The target was the SprT-like protein of Lactiplantibacillus plantarum.

Target sequence: MTDLELQQLVATISMHDFHRPFQHRAYFNARLRTTGGRYQLASHDIDINPKMLTDFDEATLIGVIKHELCHYHLHLTKRGYRHRDADFKRLLAQVGGSRYAPAPKQATARPYRYIYECQRCGRRYYRKRRMDTRRYTCGRCQGPIKLV

Starting nanobody (VHH), numbered sequentially: EVQLVESGGGVVQPGRSLRLSCAASGFPFLLYRMHWVRQAPGKGLEWIGNIGLFSNTNYNPSLKSLVTISRDDSTNTLYLQMNSLRAEDTAIYYCARGREPYSNLLPRDGDFASWGKGTLVTVSS

Nothing was measured in the lab: the structures were computed, and each effect was judged from the predicted interface.

P28S+G52A+F54L+D111Q, spanning all three CDRs, was predicted to be about neutral for binding. The binder's smaller L54 kept target M1 and reached E58, but lost target L9, L53 and L61. Binder S28 only grazed target H16, A52 stayed marginal, and Q111 lost the salt bridge to target R135. The contacts did not explain this tolerance, and the starting design remained the parent.

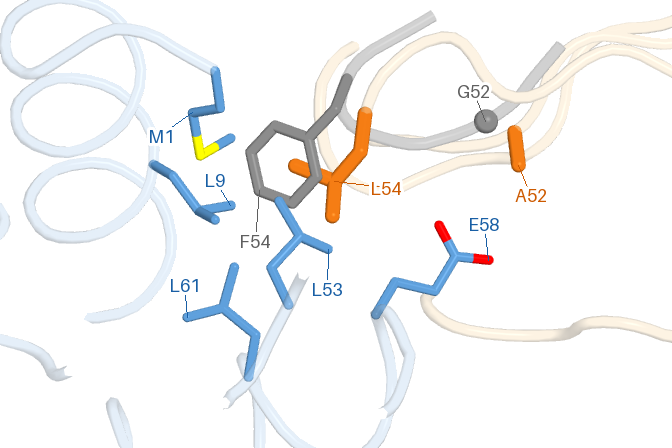
F54L and G52A with target M1, L9, L53, E58 and L61, showing old side chains in gray, new ones in orange and target residues in blue. Dashes in these pictures mark polar contacts in a single prediction; some don't hold up in repeat predictions, and the text doesn't count them.

For E100Y+R108D in CDR3, the predicted effect was neutral, and the parent was retained. The binder adopted a different pose, its new tyrosine hydrogen-bonding to target D17 and K66. Binder position 108 exchanged its hold on target loop T133–T137 for a salt bridge to target R127, so gains may have offset losses.

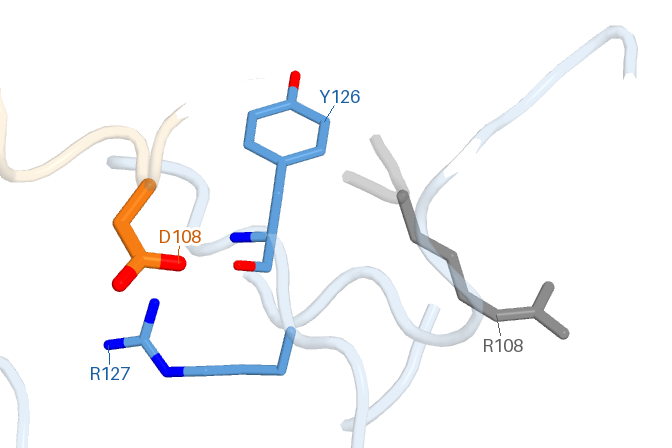
R108D with target Y126 and R127, the old binder overlaid on the new pose.

Swapping in F54L+E100D+L106I gave a stronger predicted binder, which became the parent. In CDR3, I106 kept the backbone hydrogen bonds to target T137 and added packing against target C138 and G139, suggesting that a β-branched side chain suited this loop. Binder L54 lay against target M1, E58 and L61, while D100 made no lasting contact. No single change could be credited.

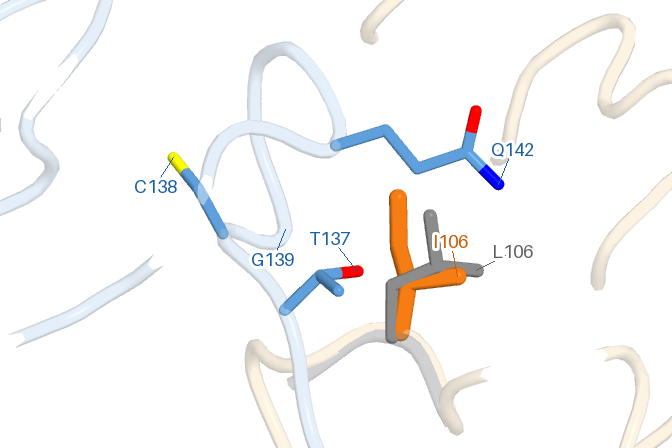
L106I with target T137, C138, G139 and Q142.

L53I+I106F+G110L was a probable downgrade to predicted binding and was not kept. Binder I53 in CDR2 and F106 retained their predecessors' contacts, and L110 in CDR3 only brushed target Q142. Binder N58, however, lost target G139 and R140, perhaps because added bulk disturbed the fit along that loop.

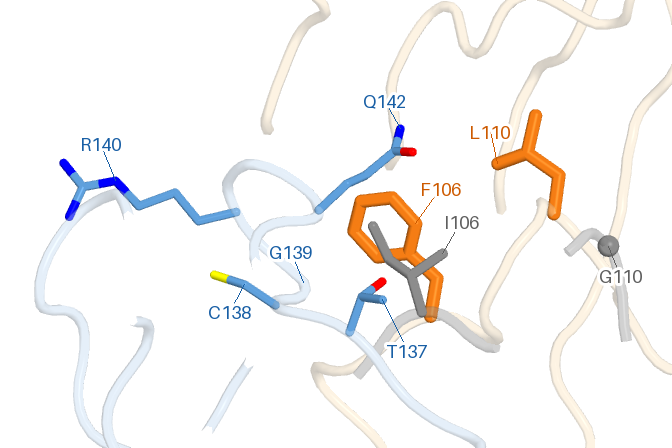
I106F and G110L with target T137–R140 and Q142.

The predicted effect of R99K+G110L in CDR3 was favorable, and this mutant became the parent. Binder R99 had sat near target R135, whereas K99 made no persistent contact in this model, possibly easing repulsion between positive charges. Binder L110 again skimmed target Q142, and the gain came despite loss of the salt bridge from binder D111 to target R135.

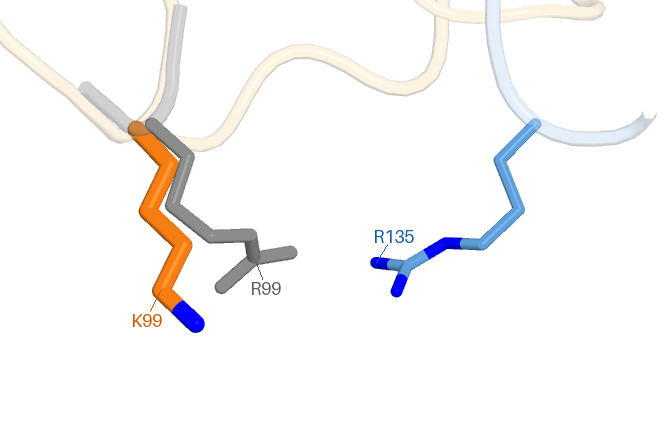
R99K with target R135.

With L53I+S103N, the binder was predicted to bind much like the parent, which was retained. Binder I53 kept its backbone hydrogen bond to target E58 and its packing on target I62, but no longer packed against E58. In CDR3, N103 made only glancing contact with target Y136.

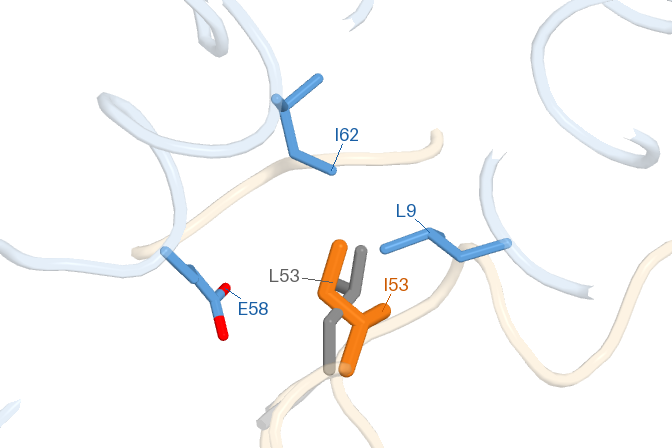
L53I with target L9, E58 and I62.

N56K+R108D was a large downgrade to predicted binding and was dropped. In CDR2, K56 formed a salt bridge with target E58, but binder R33 lost its own. Binder position 108 lost its backbone hydrogen bond to target R135, the pose shifted, and binder W47 and N50 lost target Q142 and G139, respectively. Competition for E58 or loss of the arginine's hold could have contributed.

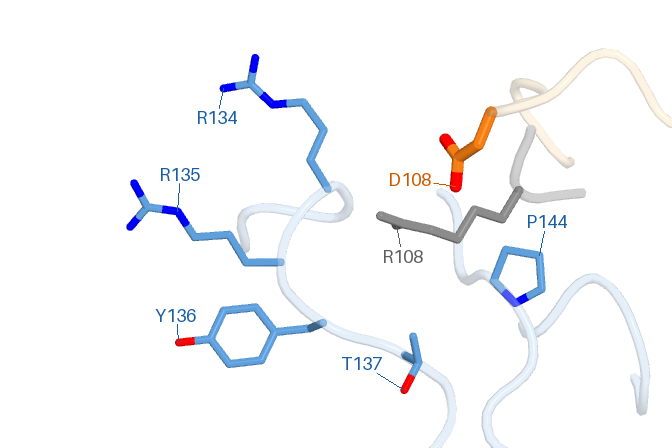
R108D with target R134–T137 and P144.

For L30V+N56Y+N58W, the predicted effect was unfavorable, and the parent stood. In CDR1, the shorter V30 kept target T12 but lost Q8 and L9 on the same helix. In CDR2, Y56 hydrogen-bonded to the backbone of target L53, while W58 traded a hydrogen bond to target G139 for wider packing. The new aromatic contacts apparently did not repay the losses.

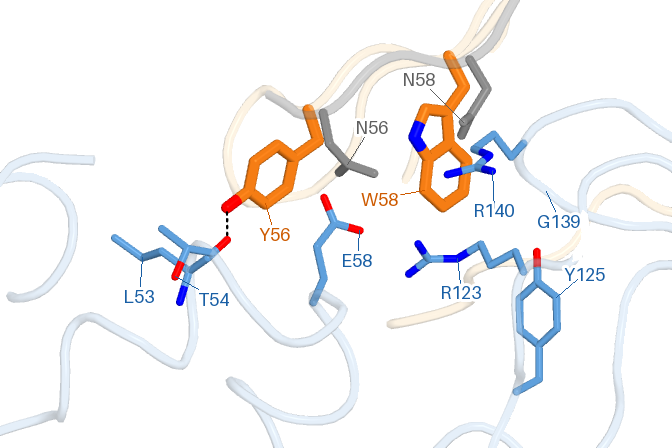
N58W and N56Y with target L53, E58, R123, G139 and R140.

Introducing L53I+N56S+I106F produced a weaker predicted binder, which was set aside. Binder S56 gained a hydrogen bond to target E58, and positions 53 and 106 kept their partners. Elsewhere, binder P101 and Y102 lost packing on target H16 and D17, though other contacts formed. The contacts gave no clear cause.

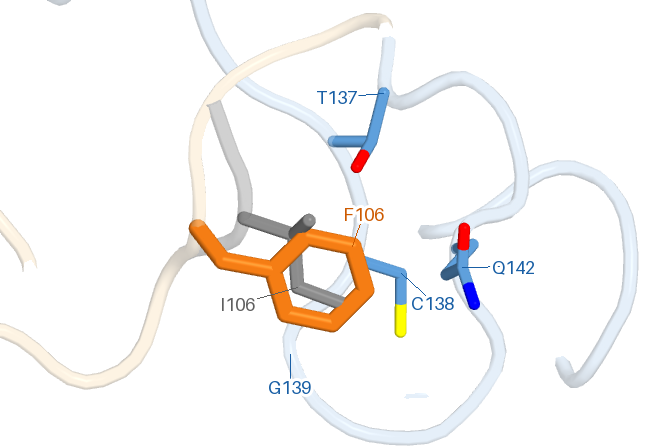
I106F with target T137, C138, G139 and Q142.

L54M+D100E+N104D+I106G amounted to a downgrade in predicted binding and was not carried forward. Lacking a side chain, binder G106 kept the backbone bonds to target T137 but lost packing on target C138, G139 and Q142. This may have outweighed new CDR3 bonds from D104 to target R127 (now a salt bridge) and from E100 to target Y136. Binder M54 matched leucine's contacts.

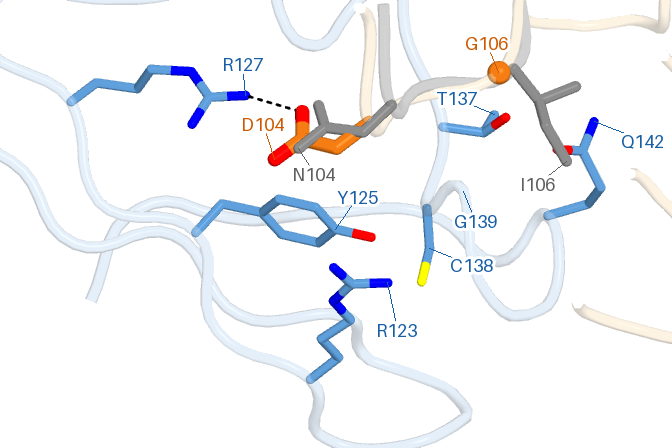
I106G and N104D with target Y125, R127, T137–G139 and Q142.

The predicted effect of L53I+G98N+S103N+A113G was slightly favorable, making this mutant the parent. Binder N103 now rested against target Y100, and I53 still met target E58 and I62. N98 and G113 in CDR3 had no stable target contact. Since L53I+S103N alone had been neutral, these two additions may have helped by adjusting the loop's shape.

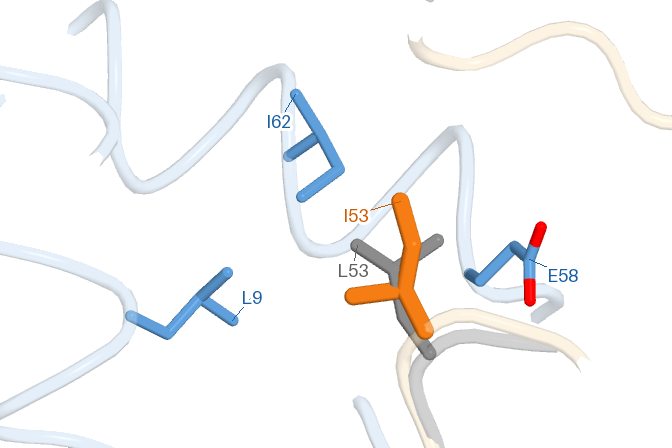
L53I with target L9, E58 and I62.

With I53L+D100E+N103S, predicted binding ended up weaker, and the parent was kept. Binder L53 regained packing on target E58, but neither the longer E100 nor the shorter S103 held target Y100, which binder D100 and N103 had both touched. Releasing that tyrosine plausibly contributed.

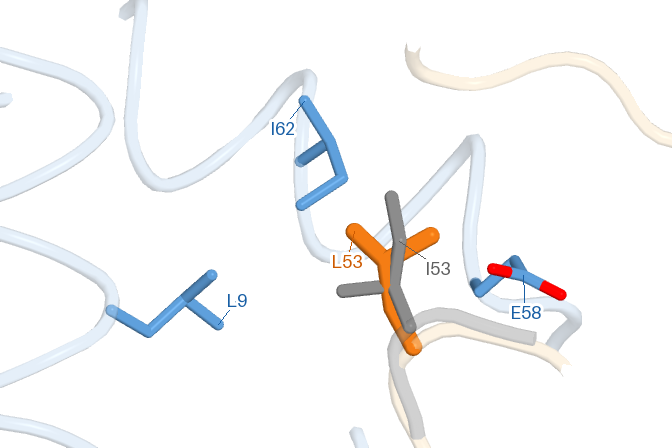
I53L with target L9, E58 and I62.

R33A+S55G+N103S+D109G was a downgrade to predicted binding and was discarded. Truncating R33 in CDR1 removed its salt bridge to target E58, and binder I53 also lost its hydrogen bond there. New bonds to E58 from binder N56 and N104 apparently did not compensate. Binder S103 lost target Y100, while positions 55 (CDR2) and 109 (CDR3) had no lasting contacts before or after.

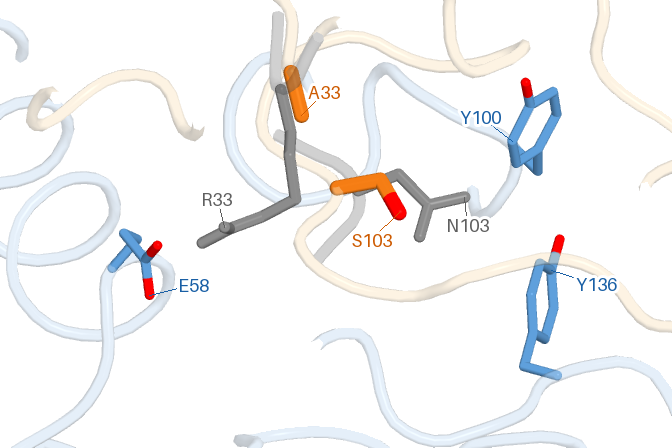
N103S and R33A with target E58, Y100 and Y136.

For R33A+K99R+N103S+I106F, the predicted effect was strongly unfavorable. The salt bridge to target E58 and the packing on target Y100 were again lost. Binder F106 also gave up a hydrogen bond to target T137 and packing on target C138 and G139, so weakening several patches together may explain the size of the drop. Binder R99 lay near target R135, as K99 did in this parent.

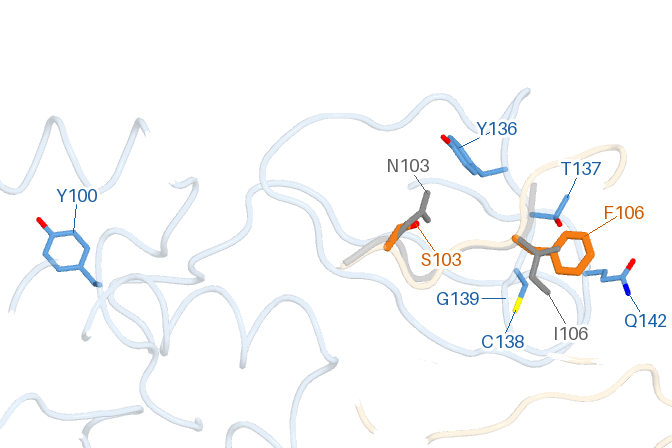
I106F and N103S with target Y100, Y136–G139 and Q142.

The best design carried L53I+F54L+G98N+R99K+E100D+S103N+L106I+G110L+A113G. It was predicted to bind far better than the start, with moderate confidence in its modelled interface.

Final sequence: EVQLVESGGGVVQPGRSLRLSCAASGFPFLLYRMHWVRQAPGKGLEWIGNIGILSNTNYNPSLKSLVTISRDDSTNTLYLQMNSLRAEDTAIYYCARNKDPYNNLIPRDLDFGSWGKGTLVTVSS

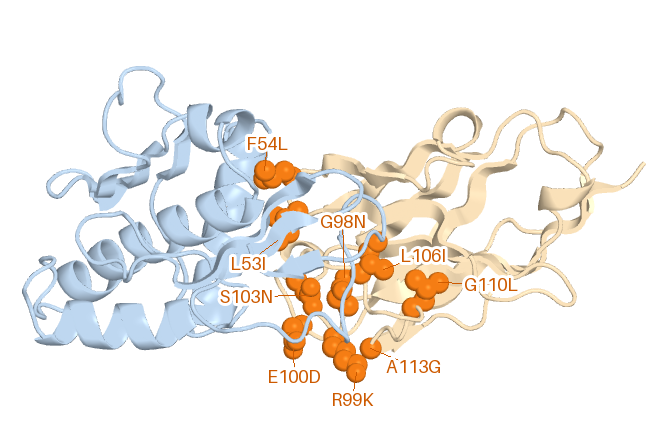
The whole final complex, with the target in pale blue, the binder in pale orange and side chains that differ from the start as orange spheres.

Overall, the predictions favored a binder that gripped target loop T133–Q142 through backbone hydrogen bonds. On the binder, this meant isoleucine at 106 for packing, arginine at 108, and asparagines at 50 and 58 to bond with target G139. On the target's helices, they favored binder R33 opposite target E58, aliphatic side chains at binder 30, 31, 53 and 54, and binder Y102 bonded to target D17. Binder L105 supplied further hydrophobic packing, and the short polar D100 and N103 met target Y100.

Mutants with phenylalanine or glycine at binder 106, alanine at 33, or a return to serine at 103 were disfavored, as were those combining a substitution at 56 with other changes. R108D was tolerated only alongside E100Y, in another pose. Because every mutant combined changes, these preferences for individual positions remained inferences.